# Mutations in a minibinder against NTF2-related export protein 2-like

The target is NTF2-related export protein 2-like from Pancrustacea.

Target sequence: MSVLELKDDKSLNTEATVTAQEFVKKFYEVLDKRRHTLSKLYLDTGTLVWNGNSVTGADAIQAFLETLPTSEHTVICVDAQAVSSAAVDAQTTVLIVVSGQVRLKNTTRSFQQHFMLTAQERKWKVVTDCFRFQELVS

Starting binder: MIIFELKIDEKGNLIPVPVEEKDKDRIYSEIAKAGKDWFSRLYRLYRQNGKLFLSFAFIVKYNGKIYLIIDRRELKEQ

The predicted pose of the binder on its target:
């Protein structure tokens, strides 16, 4: 059963959408221009999956991304959904999907990225980050 | 397909534990067959190079565990 085909994409939480737009803008600004500070956006236990490569830990994630070429991300669409508090022990969490284009040296590629954020000490932190180039399909 | 088991430690920290590749298809099939308590669902339908794709992320409870499932699939229009 495909839950997503059943129109379970009802109205997204307006607050979640605003939060996602602000976070995503900051995330790519840091990634593109201040990558050496990127670990501060992740939970210490956060996990990245980059085109199938799994990396766990905020510092390890930053180190991995620092091995990649300098990037320039252009965000085309951001969608968000608040996560039920029952699922995450009453923590305030948001799911985000981003689509856009990224320029890497001489190549521009379409991408899609999913985030799960949680609020920690009045800051949004990445719990999971899943990135893939859209051209890498089945 | 990416699957995390979402755990919460004694201090309240969220811990996303990746499900190993060898277990993903079995776990997804069991969840789909069980028909389930979906906590949150986010999806996006989009077109690229003439093909239709569905991207999704959803959180589901199964066998007392919380999973986050993320995938991207080509949809056949025919």
């Amino acid at each position: 059963m495909s839950v997503l085909e059943l129109k379970d994409d009802k109205s997204l939480n307006t607050e979640a959408t605003v939060t996602a737009q602000e976070f995503v803008k900051k995330f790519y600004e840091v990634l593109d221009k201040r990558r050496h500070t990127l670990s501060k956006l992740y939970l210490d236990t956060g996990t990245l999956v980059w085109n199938g490569n799994s990396v766990t830990g905020a510092d390890a994630i930053q180190a991995f991304l620092e091995t990649l070429p300098t990037s320039e991300h252009t965000v085309i669409c951001v969608d968000a959904q608040a996560v039920s508090s029952a699922a995450v022990d009453a923590q305030t969490t948001v799911l985000i999907v981003v689509s856009g284009q990224v320029r890497l040296k001489n190549t521009t590629r379409s991408f899609q990225q999913h985030f799960m954020l949680t609020a920690q000490e009045r800051k949004w932190k990445v719990v999971t980050d899943c990135f893939r180039f859209q051209e890498l399909v089945s | 397909m990416i699957i995390f088991e979402l755990k919460i430690d004694e201090k309240g920290n969220l811990i996303p534990v990746p499900v190993e590749e060898k277990d993903k298809d079995r776990i997804y099939s069991e969840i789909a067959k069980a028909g389930k308590d979906w906590f949150s669902r986010l999806y996006r339908l989009y077109r690229q190079n003439g093909k239709l794709f569905l991207s999704f992320a959803f959180i589901v409870k199964y066998n007392g565990k919380i999973y986050l499932i993320i995938d991207r699939r080509e949809l056949k229009e025919q």

All structures here are computed models of the complex, and all binding outcomes are predictions rather than measurements.

## F4Y, Q48E and I59T

In the starting binder, Phe4 rests on target Thr47, Thr128 and Cys130, Gln48 on target Gln134, and Ile59 on target Val83 and Leu95. Together, the mutations are expected to hurt. Tyr4 hydrogen-bonds to Thr47 but leaves Cys130, Glu48 bonds to the target's Glu135 backbone, and Thr59 loses Leu95. The new polar contacts may not repay the lost nonpolar packing.

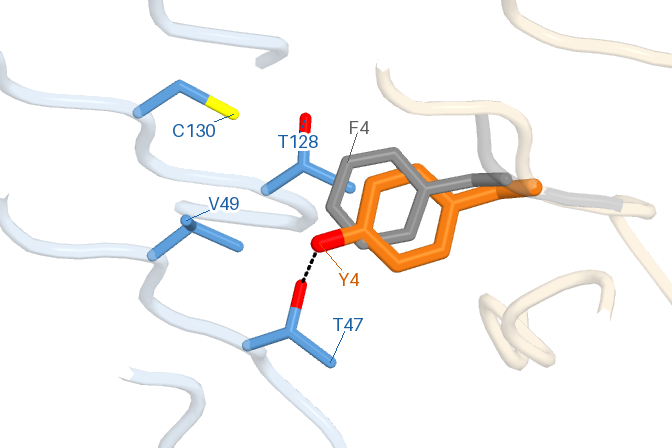
F4Y near target Thr47, Thr128 and Cys130, with the old side chain gray, the new one orange and target residues blue. Here and below, any dashes link polar atoms that lie close in one sampled model; the text follows the consensus of the predictions, so the two can differ.

## R41Q and L42A

Binder Arg41 grazes target Gln81, while Leu42 lies across the target strand segments Asp79–Gln81 and Leu95–Val97. By the model, this variant is less likely to bind than the start. Gln41 reaches target Val3, but Ala42 retains only Leu95, suggesting that alanine is too small to cover this patch.

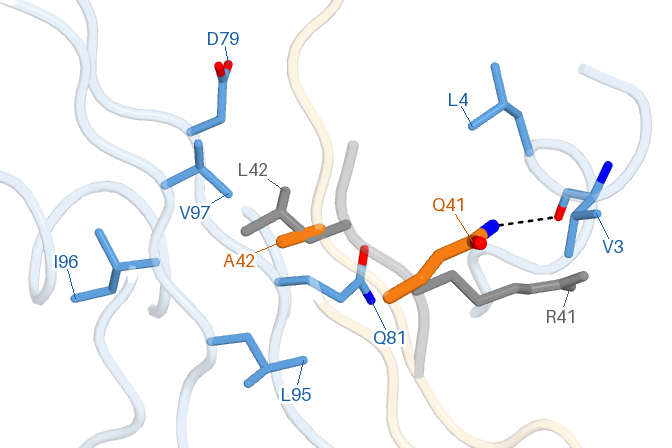
L42A and R41Q beside target Val3, Gln81, Leu95 and Val97.

## I15Y, F53V and I59F

Binder Ile15 touches target Thr45, Phe53 brushes target Val137, and Ile59 meets target Val83 and Leu95. The combination is predicted to be damaging. Tyr15 keeps Thr45 and Val53 remains peripheral. Phe59 trades Leu95 for target Ala87, Val88 and Met116, while binder Ile8 and Leu14 lose Val88, so the ring may crowd its neighbors.

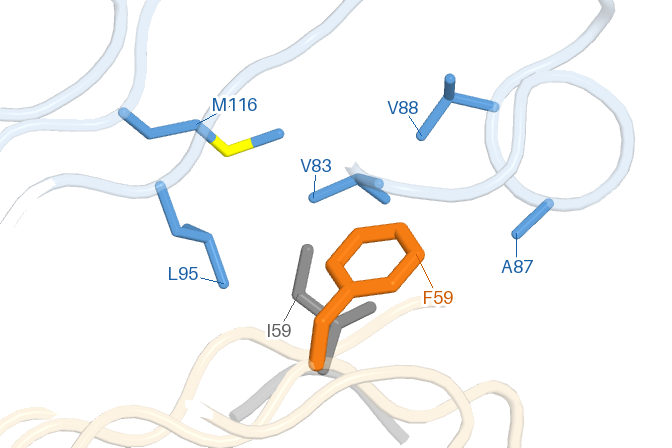
I59F among target Val83, Ala87, Val88, Leu95 and Met116.

## I59V

This step shortens binder Ile59 where it meets target Val83 and Leu95. The mutation is predicted to be tolerated, and the start remains the current lead. Valine keeps both partners, which probably explains why the smaller nonpolar side chain suffices.

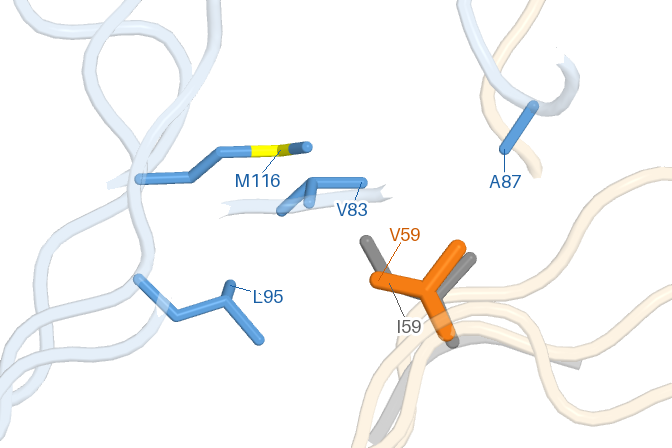
I59V beside target Val83 and Leu95.

## R44N

Binder Arg44 touches target Cys77 and forms a salt bridge with target Asp79. Replacing it is expected neither to help nor to hurt, and the mutation is not kept. Asn44 contacts target Val97 instead, so the salt bridge appears dispensable.

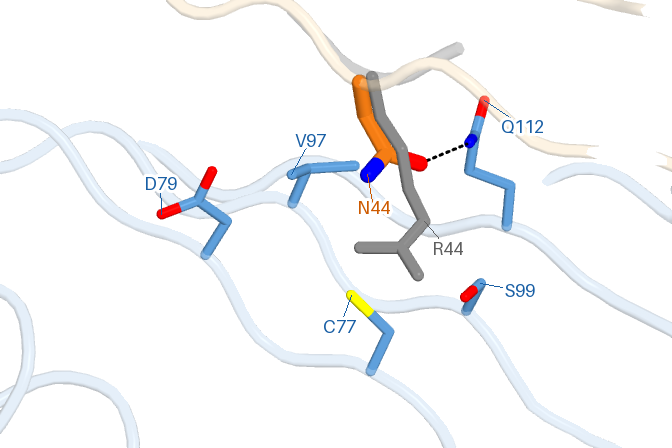
R44N near target Cys77, Asp79 and Val97.

## F39E, R44D and L68M

Binder Phe39 covers target Ser84 and Ala87, Arg44 pairs with target Asp79, and Leu68 meets target Thr128. The model makes this variant less likely to bind. Glu39 loses Ser84, Asp44 touches target Val97, and Met68 adds target Met116. Repulsion between Asp44 and Asp79 is plausible, although this step does not isolate it.

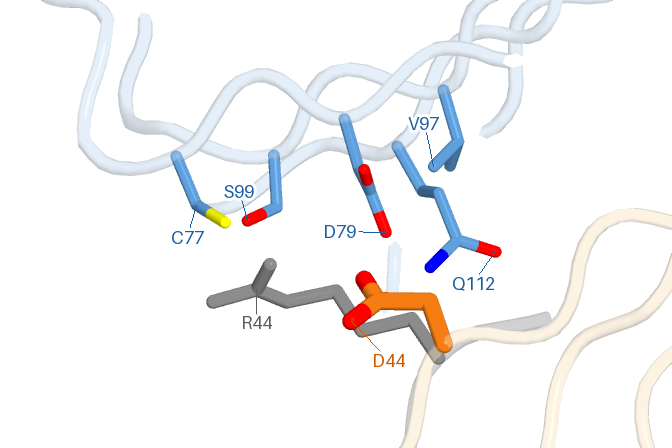
R44D near target Cys77, Asp79 and Val97.

## R72M

Binder Arg72 contacts target Gln134 and Val137 and lies against the target's similarly charged Arg132. The mutation is predicted to be advantageous, and this design becomes the current lead. Met72 settles against target Gln112, Gln113 and Cys130, while binder Tyr46 gains a hydrogen bond to Gln112. Methionine probably relieves the charge repulsion while staying long enough to pack.

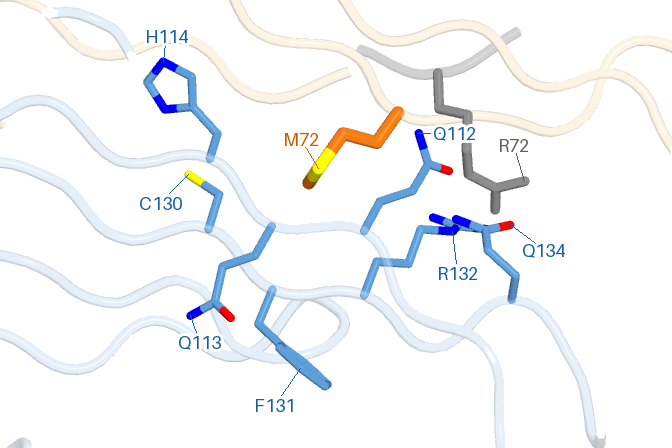
R72M among target Gln112, Gln113, Cys130 and Arg132.

## F4H and L68V

In the current lead, Phe4 covers target Thr47, Thr128 and Cys130, and Leu68 covers target His114, Met116 and Thr128. This pair is expected to hurt severely. His4 keeps only Thr47, and Val68 scarcely reaches Met116. Both withdraw from Thr128, as does binder Pro16, suggesting that a shared nonpolar cluster comes apart.

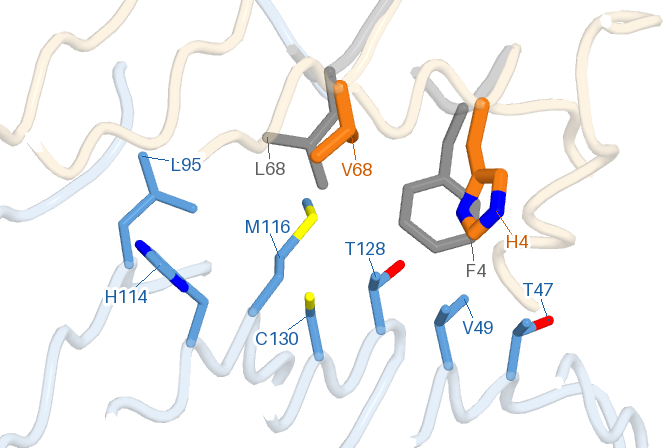
F4H and L68V near target Thr47, His114, Met116 and Thr128.

## R44Q and I59V

Binder Arg44 still pairs with target Asp79, and Ile59 now touches target Val83, Leu95 and Met116. By the model, the variant is more likely to bind, and both mutations carry forward. Gln44 hydrogen-bonds to the target's Asp79, Ser99 and Val97 backbone, while Val59 keeps Val83 and Leu95. Because I59V alone is neutral in the starting design, glutamine is the likelier contributor, perhaps reaching partners that the shorter asparagine cannot.

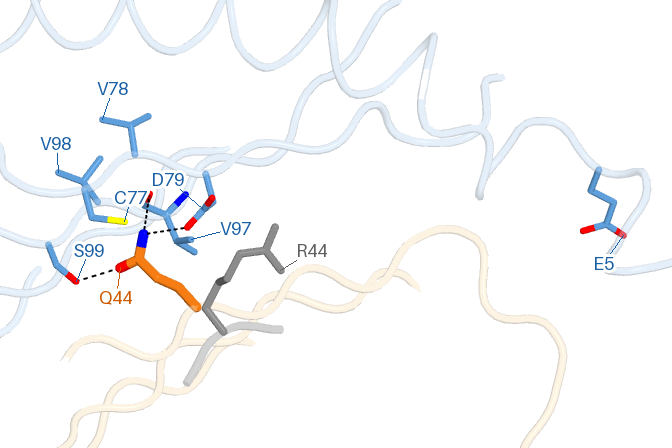
R44Q beside target Cys77, Asp79, Val97 and Ser99.

## I2V and I70V

Binder Ile2 sits against target Val49 and Cys130, and Ile70 against target His114. Trimming both is predicted to be tolerated, leaving the current lead unchanged. The valines preserve these contacts and Val70 adds Cys130, so the extra methyl groups seem unnecessary.

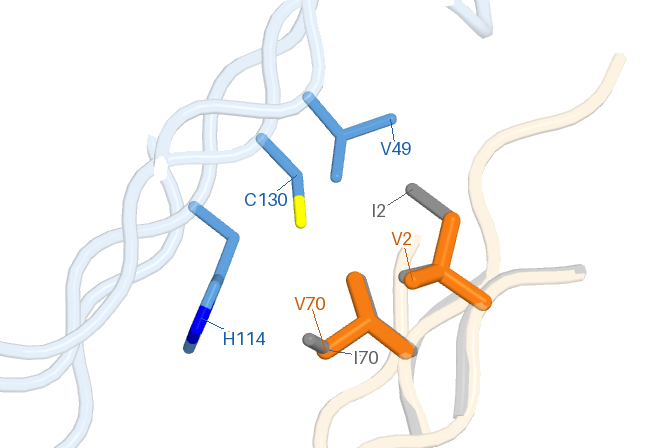
I2V and I70V near target Val49, His114 and Cys130.

## G12Q, S55W and I66V

Binder Gly12 makes a backbone hydrogen bond with target Gln91, Ser55 touches target Val97, and Ile66 skims target Ala87. These mutations are expected to hurt. Contacts at positions 12 and 66 persist, while Trp55 spreads onto target Gln112–His114. Binder Gln44 loses its bond to target Ser99, so the bulky ring may disturb the adjacent polar network.

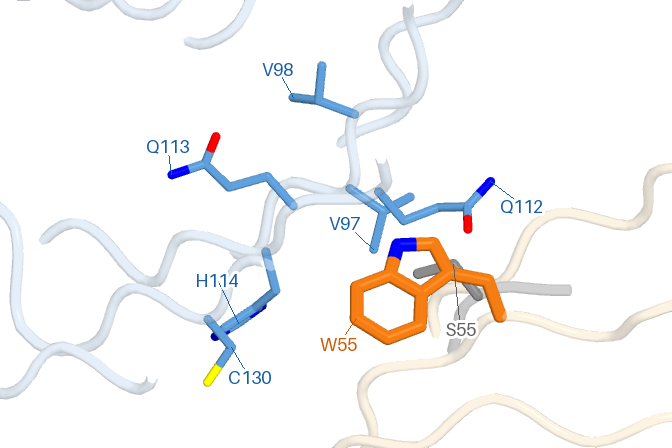
S55W among target Val97, Gln112, Gln113 and His114.

## L42A and I70T

Binder Leu42 spans target Asp79–Gln81 and Leu95–Val97, while Ile70 meets target His114. Binding becomes less likely, by the model. Ala42 holds only Ala80 and Leu95, and Thr70 makes little contact. Lost packing is again the probable cause, although L42A is never tested alone.

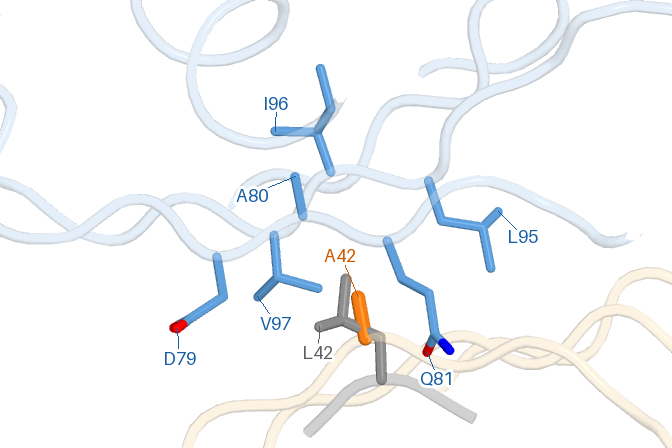
L42A against target Asp79–Gln81 and Leu95–Val97.

## N49H, L54H and A57S

Binder Asn49, in a loop, hydrogen-bonds to target Glu135, Leu54 has a backbone bond with target Gln112, and Ala57 lightly contacts target Leu95 and His114. The set is predicted to be damaging. The binder shifts, with His49 bonding to target Asp79, His54 adding target Gln134 and Leu136, and Ser57 bonding to His114. Binder Phe4 and Phe39 lose contacts, which may outweigh these gains.

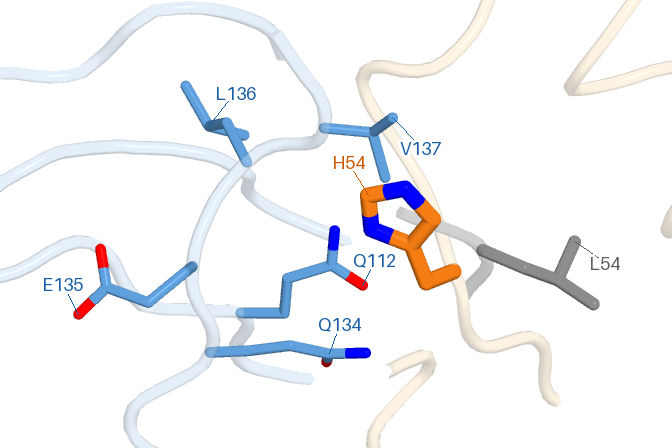
L54H near target Gln112, Gln134 and Leu136.

## Q48L

Binder Gln48 now touches target Gln101 and hydrogen-bonds to target Ser110. The model finds the variant about as likely to bind as the current lead, which stays. Leu48 hardly reaches either residue, suggesting that these contacts contribute little.

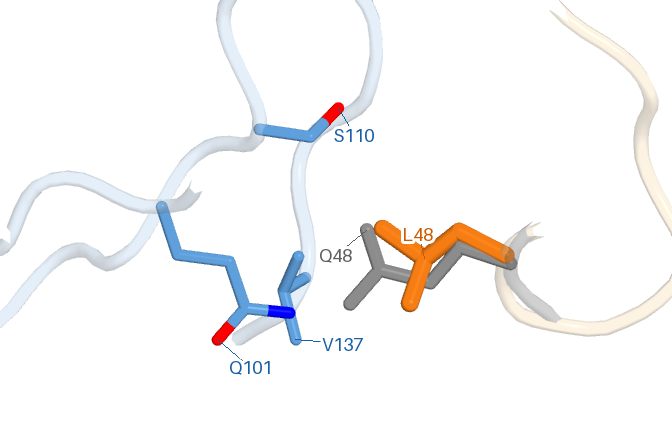
Q48L beside target Gln101 and Ser110.

## I70V

Binder Ile70, which rests on target His114, is now shortened alone. The mutation is expected to make little difference and is not kept. Val70 retains His114 and adds target Cys130, consistent with either branched side chain fitting.

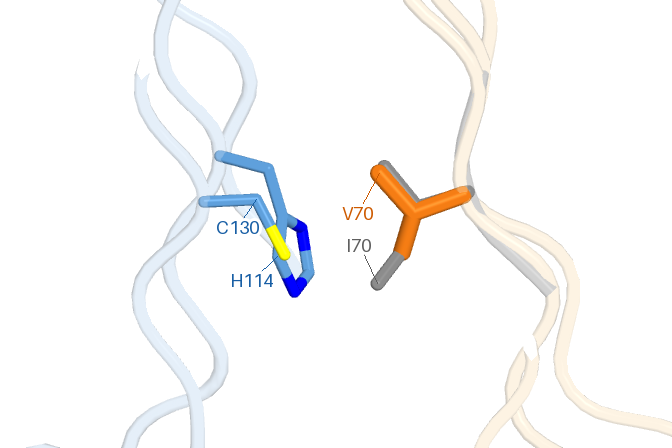
I70V beside target His114 and Cys130.

## P18I, S40A and F53Y

Binder Pro18 grazes target Thr47 and Ser54, Ser40 bonds to target Gln81 and touches target Val83, and Phe53 lies on target Gln134. The combination is expected to help and is kept. Ile18 and Ala40 make only glancing contacts, and Tyr53 stays on Gln134. The contacts do not explain the gain, and no single mutation can be credited.

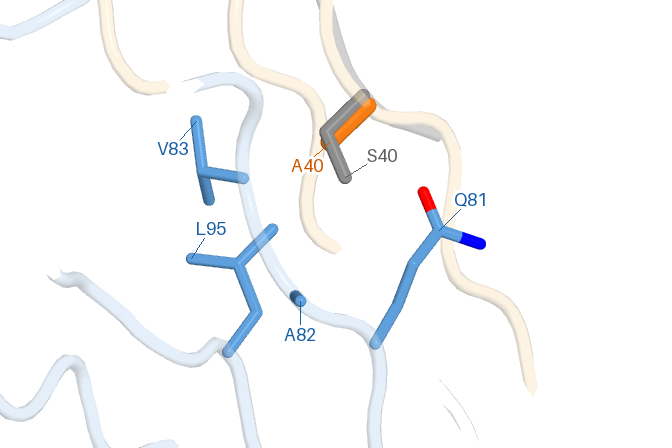
S40A near target Gln81, Val83 and Leu95.

## Final design

The best design carries P18I, S40A, R44Q, F53Y, I59V and R72M. By the model, it is far more likely to bind than the start, and its interface is predicted with confidence.

Final binder: MIIFELKIDEKGNLIPVIVEEKDKDRIYSEIAKAGKDWFARLYQLYRQNGKLYLSFAFVVKYNGKIYLIIDMRELKEQ

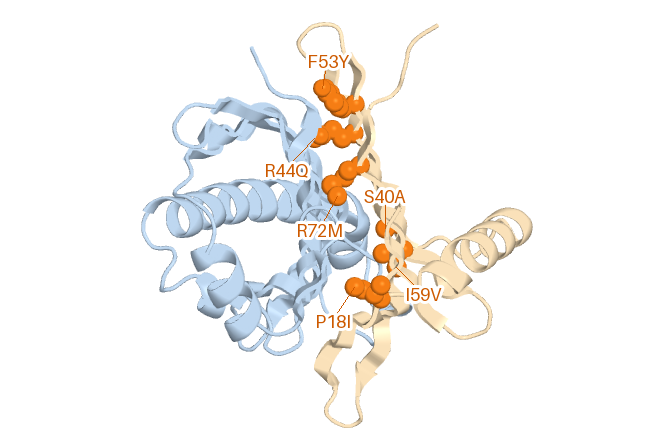
The final complex, with the target pale blue, the binder pale orange and side chains that differ from the start as orange spheres.

## What the target wants from a binder

The predictions favor nonpolar coverage of the target's strands: binder Phe4 and Leu68 around target Thr128, and binder Leu42 across target Asp79–Gln81 and Leu95–Val97. Isoleucine or valine serves at binder positions 2, 59 and 70. They also favor uncharged methionine at position 72, beside target Arg132, and glutamine at position 44, within hydrogen-bonding reach of target Asp79 and Ser99. Binder Ile18, Ala40 and Tyr53 are supported only as a group.

The changes to avoid are less certain, because each comes from combined mutations. The predictions disfavor designs with smaller or more polar residues at binder positions 4, 42 and 68, threonine at 59 or 70, aspartate at 44, or bulky aromatic rings at 55 and 59.